Student: A lone arginine stands among the glutamates and aspartates of this site on the Dictyostelium discoideum glutaredoxin-like protein YDR286C homolog. What suits such a surface?

The target is: MLTKILNNFKSINIRFFTRPGCSLCQSAKEIIYPAVEEDFPTNRFTIEEIDIDKENNKQYFDKFKNDVPVGMIDQKIIFKHRIDEDKLYYDLETILRQQIKKEKEEKE

The starting antibody Fv is: VH: EVQLVQSGAEVKKPGSSVKVSCKASGYTSDLPYPHWVRQAPGQGLEWIGEINTELGFIKYNQKFKDRATLTVDKSTSTAYMELSSLRSEDTAVYYCARRKRGSIRAVLPVWGQGTLVTVSS VL: DIQMTQSPSSVSASVGDRVTITCKASQSISNYLAWYQQKPGKSPKLLIYKGNNRESGVPSRFSDSGSGTDFTLTISSLQPEDFATYFCQQYFSFPPTFGGGTKVEIK

This is the structural model for those sequences.
Amino acid sequence: MLTKILNNFKSINIRFFTRPGCSLCQSAKEIIYPAVEEDFPTNRFTIEEIDIDKENNKQYFDKFKNDVPVGMIDQKIIFKHRIDEDKLYYDLETILRQQIKKEKEEKE
Amino acid sequence: EVQLVQSGAEVKKPGSSVKVSCKASGYTSDLPYPHWVRQAPGQGLEWIGEINTELGFIKYNQKFKDRATLTVDKSTSTAYMELSSLRSEDTAVYYCARRKRGSIRAVLPVWGQGTLVTVSS
Amino acid sequence: DIQMTQSPSSVSASVGDRVTITCKASQSISNYLAWYQQKPGKSPKLLIYKGNNRESGVPSRFSDSGSGTDFTLTISSLQPEDFATYFCQQYFSFPPTFGGGTKVEIK
């Protein structure tokens, strides 16, 4: 595999746990999607919406039914219920900066 | 703590280019999130663009994308804004500014002193 | 681009007056609005962002109200150092855009 192909960075996946009819979830969408799409480089973050009310998502329903919306990167919750927008941006910025630093160190 | 110090005033002829520098000093030598904004005499403020070498992107106001070039020299903590094909309408004070860390968008708490660029025959 | 319309373009006031400045966005910007003060020959100075988040060192006589499209900066009791031009700025989407400014002058 060519080094230039490896420089196409893997996206940081945000699991966004929601449910239908959740007004806080809709408010959170209006924050998280513009942040990912406009405030950071293209393809650095992806959003995976997880509807906890779907049959295949029972484990998430049991865990988050009283906490939605919940945003998670790997195993760390980055927000739940209401988004603190400045904290969200700071956390996403910090995570991305650390990943870029690691990518540079691996190339050297 | 952080100060943004810009290069001095310039007088330019129409059709030429100008390159304004912005050097960060004080506590940190890193210049994350430098923005460029201009203000024509007696007018409001107009955003030109942003360069973020830490996160690896450049954004331009569409109005300037064909004429403006933003660069950073990390070794000197200096950002540059070059504007080509100058016209008299480009006469303005050009500011560099730093984005507020931890904000979603461009909120600008730290500004350079400004650089007057005059474009005249 | 989101257009920011500021009014009035100028206001004459005396020390101690309550001054209000309005800013209207061409579309909803939620509460992503910042206010700047600029004195002649100086760079803009950030006062308030995202509702009533006052920048460090900004006096409590400065406040913001509104959300969506209509915003108001209020100076509750004008002081001599407050005579300046004030700009609003949306930072909801790129490009960030500024209002045309409001000059607060001594009466």

Tutor: The structures are computed, so every effect on binding is a prediction rather than a measurement. Numbering is sequential along each chain. Antibody residues are marked heavy or light, and the rest are the target's.

That arginine, Arg97, starts out paired with heavy Glu54. Heavy Arg99 and heavy Arg105 form salt bridges with Glu93 and Asp39, respectively, while heavy Leu55 rests against Phe40, Leu96 and Arg97. Each mutant is compared with the template, the best design so far.

Student: Would a mutant with aspartate in place of heavy Asn52 and proline in place of heavy Ile104 beat the template?

Tutor: Probably not; it would fall short. Heavy Ile104 lies against Glu85 in the template, and heavy Asn52 has no steady partner. The mutant cannot be placed reliably, so the cause is unclear.

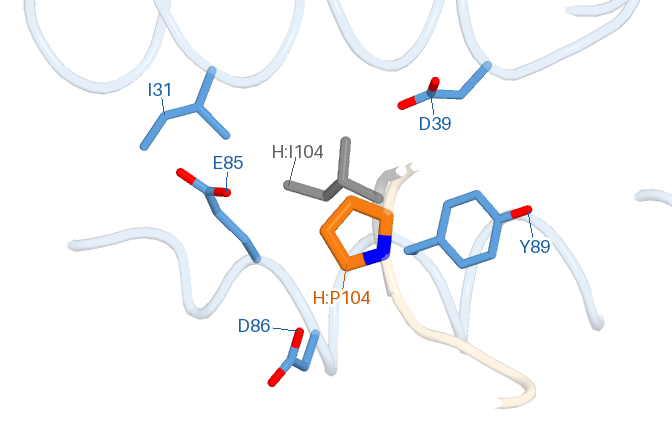
Proline in place of heavy Ile104, near Glu85 and Tyr89, with the old side chain gray, the new one orange and target residues blue. Here and below, any dashes link polar atoms that lie close in one sampled model; a bond that most other predictions lack is treated as absent in the text.

Student: Is it neutral to put proline in place of heavy Arg101 and glutamine in place of heavy Ser103?

Tutor: Yes, it is predicted to be neutral. A positive charge near Arg97 disappears and the glutamine hydrogen-bonds to Asp86. However, the antibody shifts and heavy Tyr33 loses Glu93, which may cancel those gains.

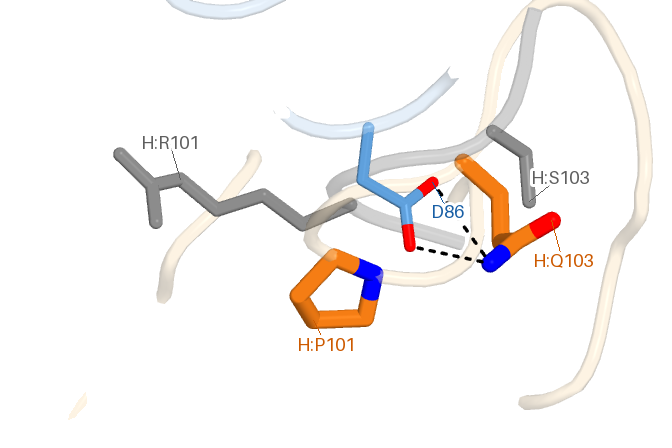
Proline in place of heavy Arg101 and glutamine in place of heavy Ser103, with Asp86, the old binder overlaid on the new pose.

Student: Which way does affinity move with asparagine in place of both light Lys50 and light Phe94?

Tutor: Downward, most likely. Light Lys50 only grazes Glu85 and Asp86, as light Phe94 does Glu38 and Asp39. Losing a positive charge near acids may hurt, but no dependable structure emerges to show it.

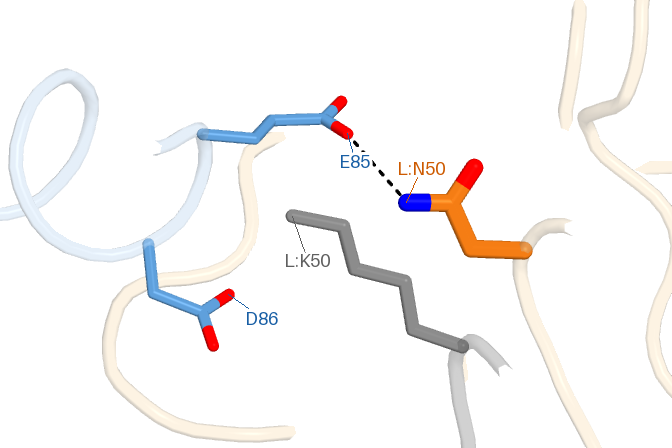
Asparagine in place of light Lys50, near Glu85 and Asp86.

Student: What's the outcome of lysine in place of heavy Ser103 and tyrosine in place of light Lys50?

Tutor: A predicted reduction in binding. Both original residues merely skim the surface around Asp86, and the mutant's position is too uncertain to explain the loss.

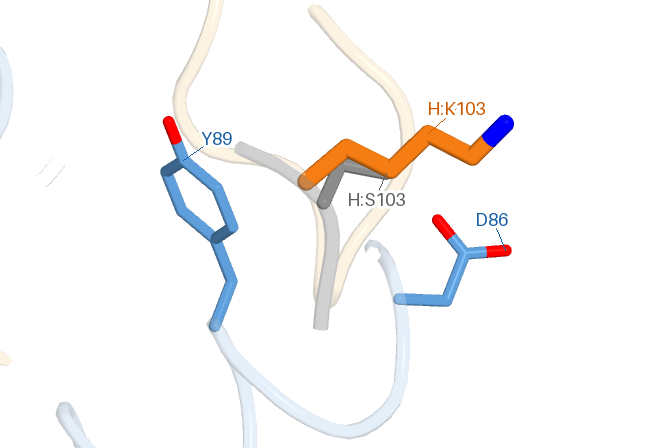
Lysine in place of heavy Ser103, near Asp86 and Tyr89.

Student: Is binding preserved with tyrosine in place of heavy Arg101 and aspartate in place of light Asn31?

Tutor: No, it is expected to weaken. The like charge beside Arg97 goes, and light Asn31 has no stable contact to lose. A more negative antibody may suit this acidic site poorly, though the new contacts are unresolved.

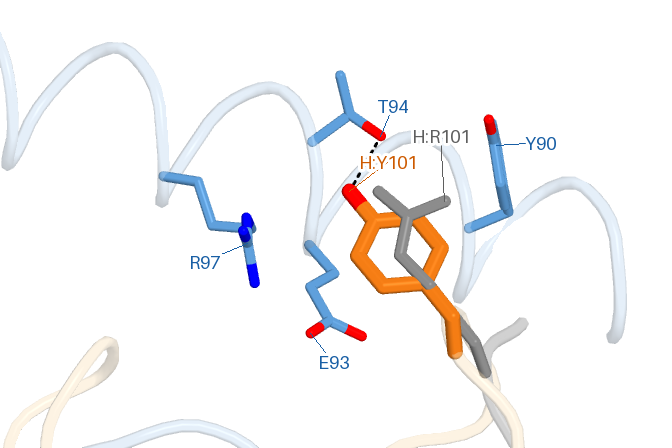
Tyrosine in place of heavy Arg101, near Tyr90, Glu93 and Arg97.

Student: Would methionine in place of heavy Arg101, with lysine in place of heavy Arg105, outdo the template?

Tutor: Probably not; they'd be even. Methionine removes the charge near Arg97 but finds no partner. Lysine still touches Asp39, without arginine's salt bridge, and in the shifted complex heavy Arg99 loses its bridge to Glu93. Relief and loss may balance.

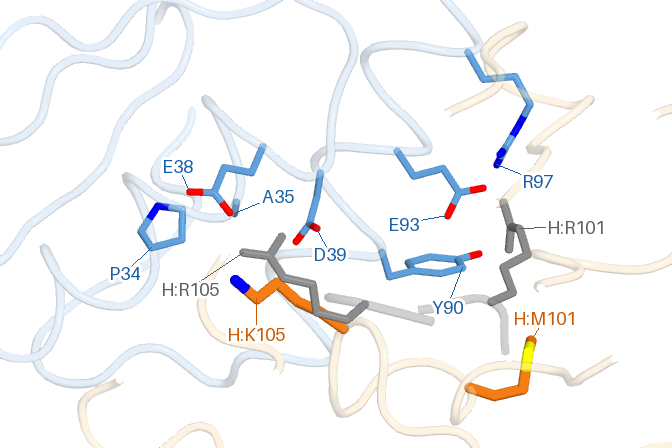
Lysine in place of heavy Arg105 and methionine in place of heavy Arg101, with Asp39, Glu93 and Arg97.

Student: Is methionine in place of heavy Arg101 neutral alongside glycine in place of heavy Ile104?

Tutor: No, it is probably detrimental, though this prediction is uncertain. Glycine removes the side chain that meets Glu85 and may loosen the loop, but there is no trustworthy complex to check.

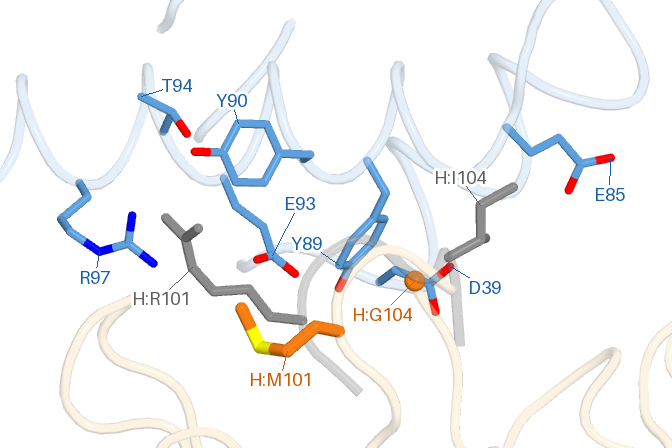
Glycine in place of heavy Ile104 and methionine in place of heavy Arg101, with Glu85 and Arg97.

Student: Predict how affinity shifts with tyrosine in place of heavy Pro32 and lysine in place of light Tyr32.

Tutor: Upward; affinity likely rises. Light Tyr32 touches and hydrogen-bonds to Glu85, whereas lysine meets that carboxylate with a full positive charge, forming a salt bridge. Heavy position 32 has no steady contact either way, but neighboring heavy Leu31 now reaches Arg97. Either mutation could contribute, and both enter the template.

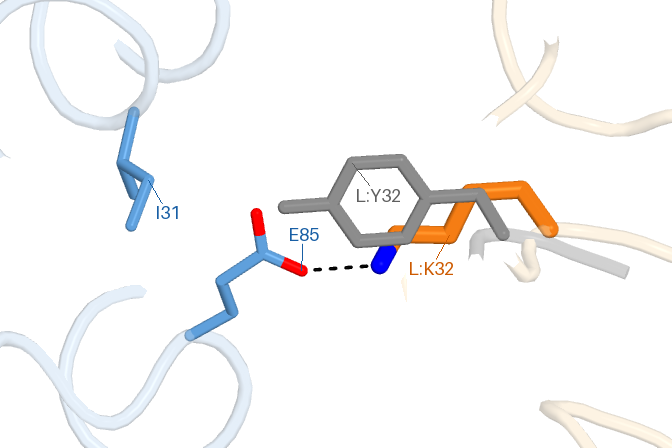
Lysine in place of light Tyr32, near Ile31 and Glu85.

Student: What comes of tyrosine in place of heavy Leu31 and glutamine in place of heavy Ser103?

Tutor: No meaningful shift in predicted binding. Where serine just brushes Tyr89, glutamine hydrogen-bonds to Asp86. Heavy positions 31 and 55 both lose contact with Arg97, perhaps offsetting that.

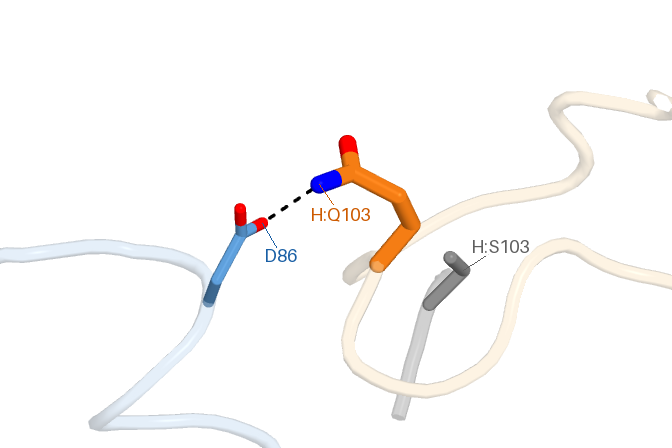
Glutamine in place of heavy Ser103, beside Asp86.

Student: Does binding survive tryptophan in place of heavy Tyr33 and methionine in place of heavy Gly102?

Tutor: Yes, it is essentially preserved in the model. Tryptophan gives up tyrosine's hydrogen bond to Glu93, while methionine settles against Asp86, which glycine hardly reaches. It looks like an even trade.

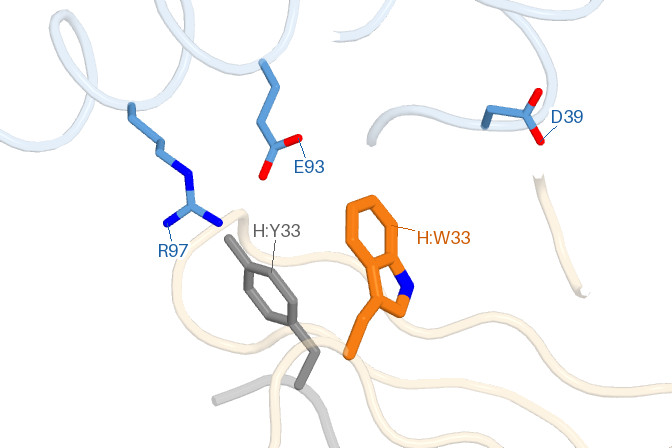
Tryptophan in place of heavy Tyr33, near Asp39 and Glu93.

Student: Would threonine in place of heavy Ile58, with glutamine in place of heavy Ser103, beat the template?

Tutor: Probably not; expect a tie. Neither residue at heavy position 58 engages the target steadily. Glutamine again hydrogen-bonds to Asp86, a bond that seems worth little, perhaps because water serves that acid equally well.

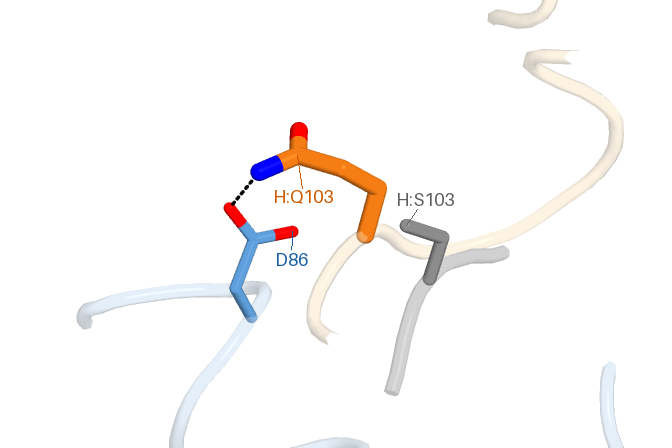
Glutamine in place of heavy Ser103, with Asp86.

Student: Is it neutral to put tyrosine in place of light Lys32 and tryptophan in place of light Phe94?

Tutor: No, it is predicted to be slightly detrimental. Tryptophan adds hydrogen bonds to Asp39 and the Glu38 backbone, but the Glu85 salt bridge reverts to a hydrogen bond and packing. Heavy Leu31 and heavy Leu55 also leave Arg97, so the lost charge may be only part of the cost.

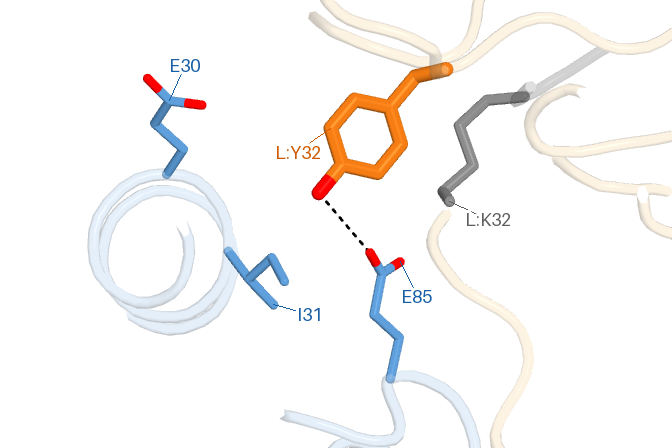
Tyrosine in place of light Lys32, near Glu30 and Glu85.

Student: Which way does affinity go with proline in place of heavy Ile104 and tyrosine in place of light Lys32?

Tutor: Downward; it likely drops. Proline nestles against Asp39, Glu85 and Tyr89, where isoleucine only grazes Asp39. Yet salt bridges to Glu85 and Glu38 vanish, along with heavy Tyr33's bond to Glu93. The extra packing apparently cannot replace them.

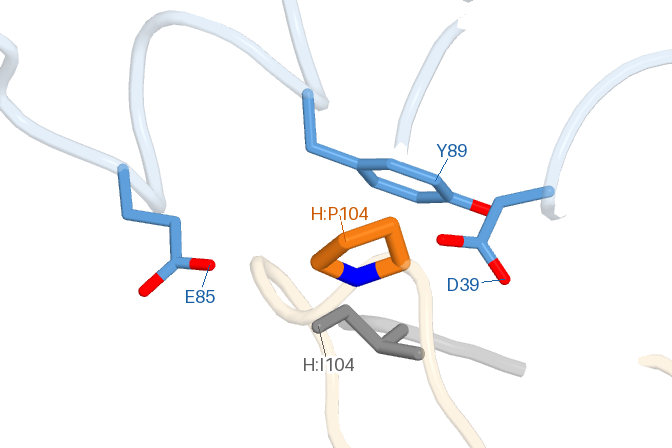
Proline in place of heavy Ile104, among Asp39, Glu85 and Tyr89.

Student: What's the outcome of methionine in place of heavy Gly56 and tyrosine in place of heavy Gly102?

Tutor: No meaningful change in computed binding. The glycines hardly meet the target, whereas methionine reaches Leu2 and tyrosine reaches Asp86. Heavy Leu31 loses Arg97, and the added bulk brings no net gain.

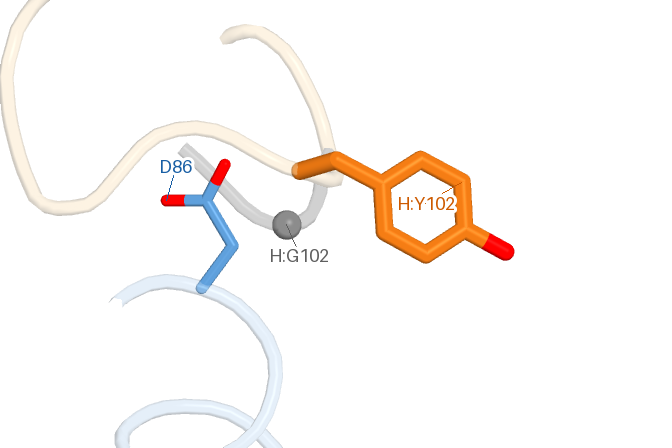
Tyrosine in place of heavy Gly102, beside Asp86, the old binder overlaid on the new pose.

Student: Is binding preserved with leucine in place of heavy Phe57 and lysine in place of light Phe94?

Tutor: Preserved and slightly improved, by prediction. Leucine keeps the nonpolar contact with Pro41 and adds Phe40. Lysine replaces a ring that scarcely reaches Glu38, bonding to that residue's backbone and forming a salt bridge with Asp39. Each seems to match its patch of the target loop, and both join the template.

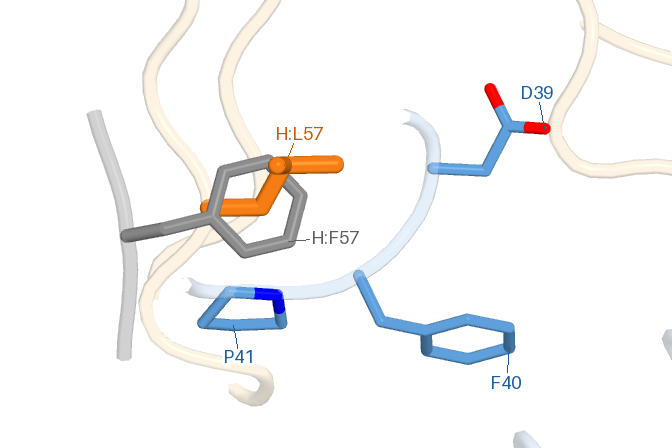
Leucine in place of heavy Phe57, near Asp39, Phe40 and Pro41.

Student: Would glutamate in place of heavy Leu31 and phenylalanine in place of heavy Glu54 surpass the template?

Tutor: Most likely, yes. By now heavy Glu54 only skims Arg97. Phenylalanine lies across Glu93, Thr94 and Arg97, plausibly on their carbon portions, and its backbone hydrogen-bonds to Arg97. Heavy position 31 goes from grazing Glu93 to no steady contact. Meanwhile heavy Asp30 pairs with Arg97 and heavy Asn52 bonds to Glu93, although heavy Arg99 loses its bridge there. Both mutations carry forward, their shares unknown.

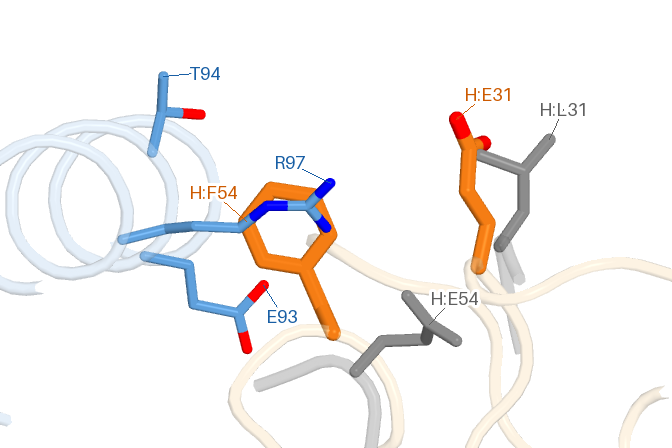
Phenylalanine in place of heavy Glu54 and glutamate in place of heavy Leu31, with Glu93, Thr94 and Arg97, the old binder overlaid on the new pose.

Student: Is aspartate in place of heavy Phe54, with proline in place of heavy Ile104, a neutral change?

Tutor: No, it is modeled as detrimental. Aspartate bridges to Arg97, but the ring's packing goes, as do heavy Asp30's bridge and heavy Tyr33's hold on Glu93. Proline exchanges a backbone hydrogen bond to Asp86 for contact with Tyr89. One new charge pair seems too little compensation.

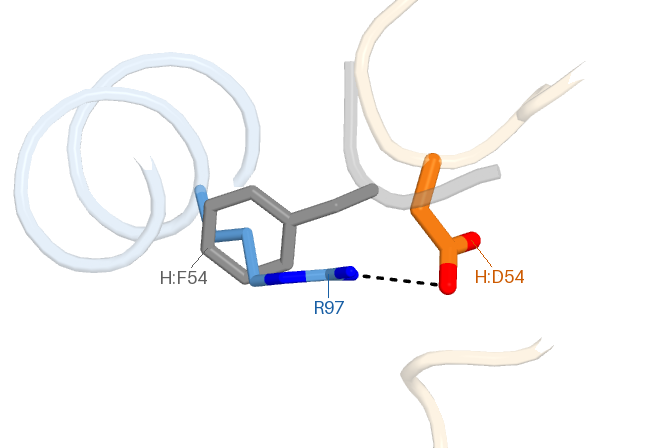
Aspartate in place of heavy Phe54, beside Arg97, the old binder overlaid on the new pose.

Student: Predict the direction for phenylalanine in place of heavy Leu57 and proline in place of heavy Ile104.

Tutor: Neither direction; affinity is likely unchanged. Phenylalanine covers Phe40 and Pro41, where leucine now touches only Pro41. Proline loses the backbone bond to Asp86, while heavy Arg99 regains its bridge to Glu93, possibly compensating.

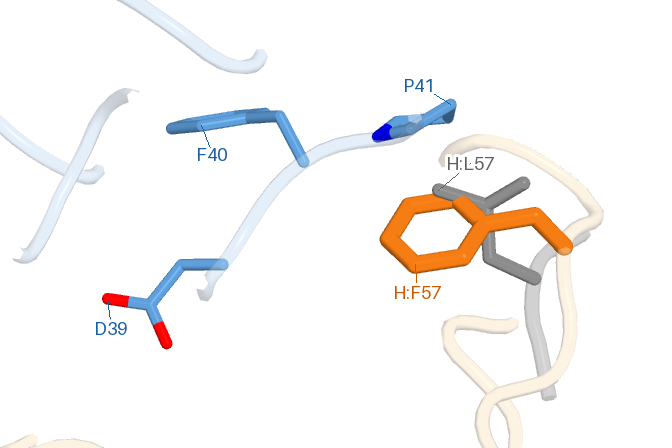
Phenylalanine in place of heavy Leu57, near Phe40 and Pro41.

Student: Which design comes out best?

Tutor: The current template: VH: EVQLVQSGAEVKKPGSSVKVSCKASGYTSDEYYPHWVRQAPGQGLEWIGEINTFLGLIKYNQKFKDRATLTVDKSTSTAYMELSSLRSEDTAVYYCARRKRGSIRAVLPVWGQGTLVTVSS VL: DIQMTQSPSSVSASVGDRVTITCKASQSISNKLAWYQQKPGKSPKLLIYKGNNRESGVPSRFSDSGSGTDFTLTISSLQPEDFATYFCQQYFSKPPTFGGGTKVEIK

It carries heavy Glu31, heavy Tyr32, heavy Phe54, heavy Leu57, light Lys32 and light Lys94. Its predicted binding is far better than the starting design's, with moderate confidence in the interface.

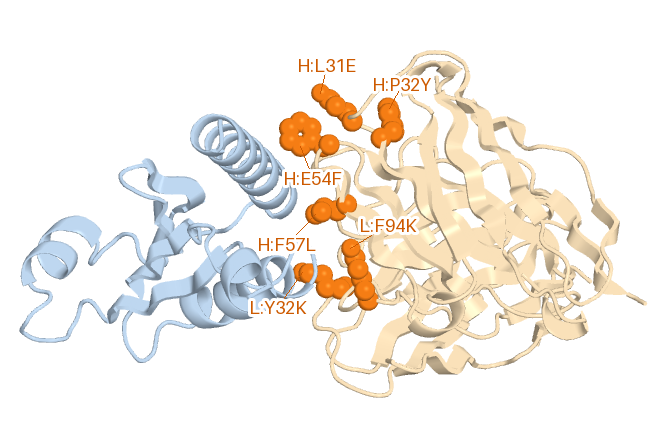
The final complex, target pale blue and binder pale orange, with side chains that differ from the start as orange spheres.

Student: So what does this target want from a binder?

Tutor: The predictions favor positive side chains facing its acids: light Lys32 at Glu85, light Lys94 and heavy Arg105 at Asp39, and heavy Arg101, which ends up pairing with Glu93 and bonding to Tyr90 and Thr94. Heavy Tyr33 and heavy Asn52 supply hydrogen bonds to Glu93.

Around Arg97, they favor an aromatic ring at heavy position 54 and leucine at heavy 55, with heavy Asp30 providing the countercharge. At heavy 57, either leucine or phenylalanine can cover Pro41.

They disfavor mutants that give up light Lys32 or light Lys50, or exchange heavy Phe54 for an acid. No mutant gains with proline or glycine at heavy 104, or a larger residue at heavy 102 or 103. Because the mutations come in pairs, each of these preferences remains an inference.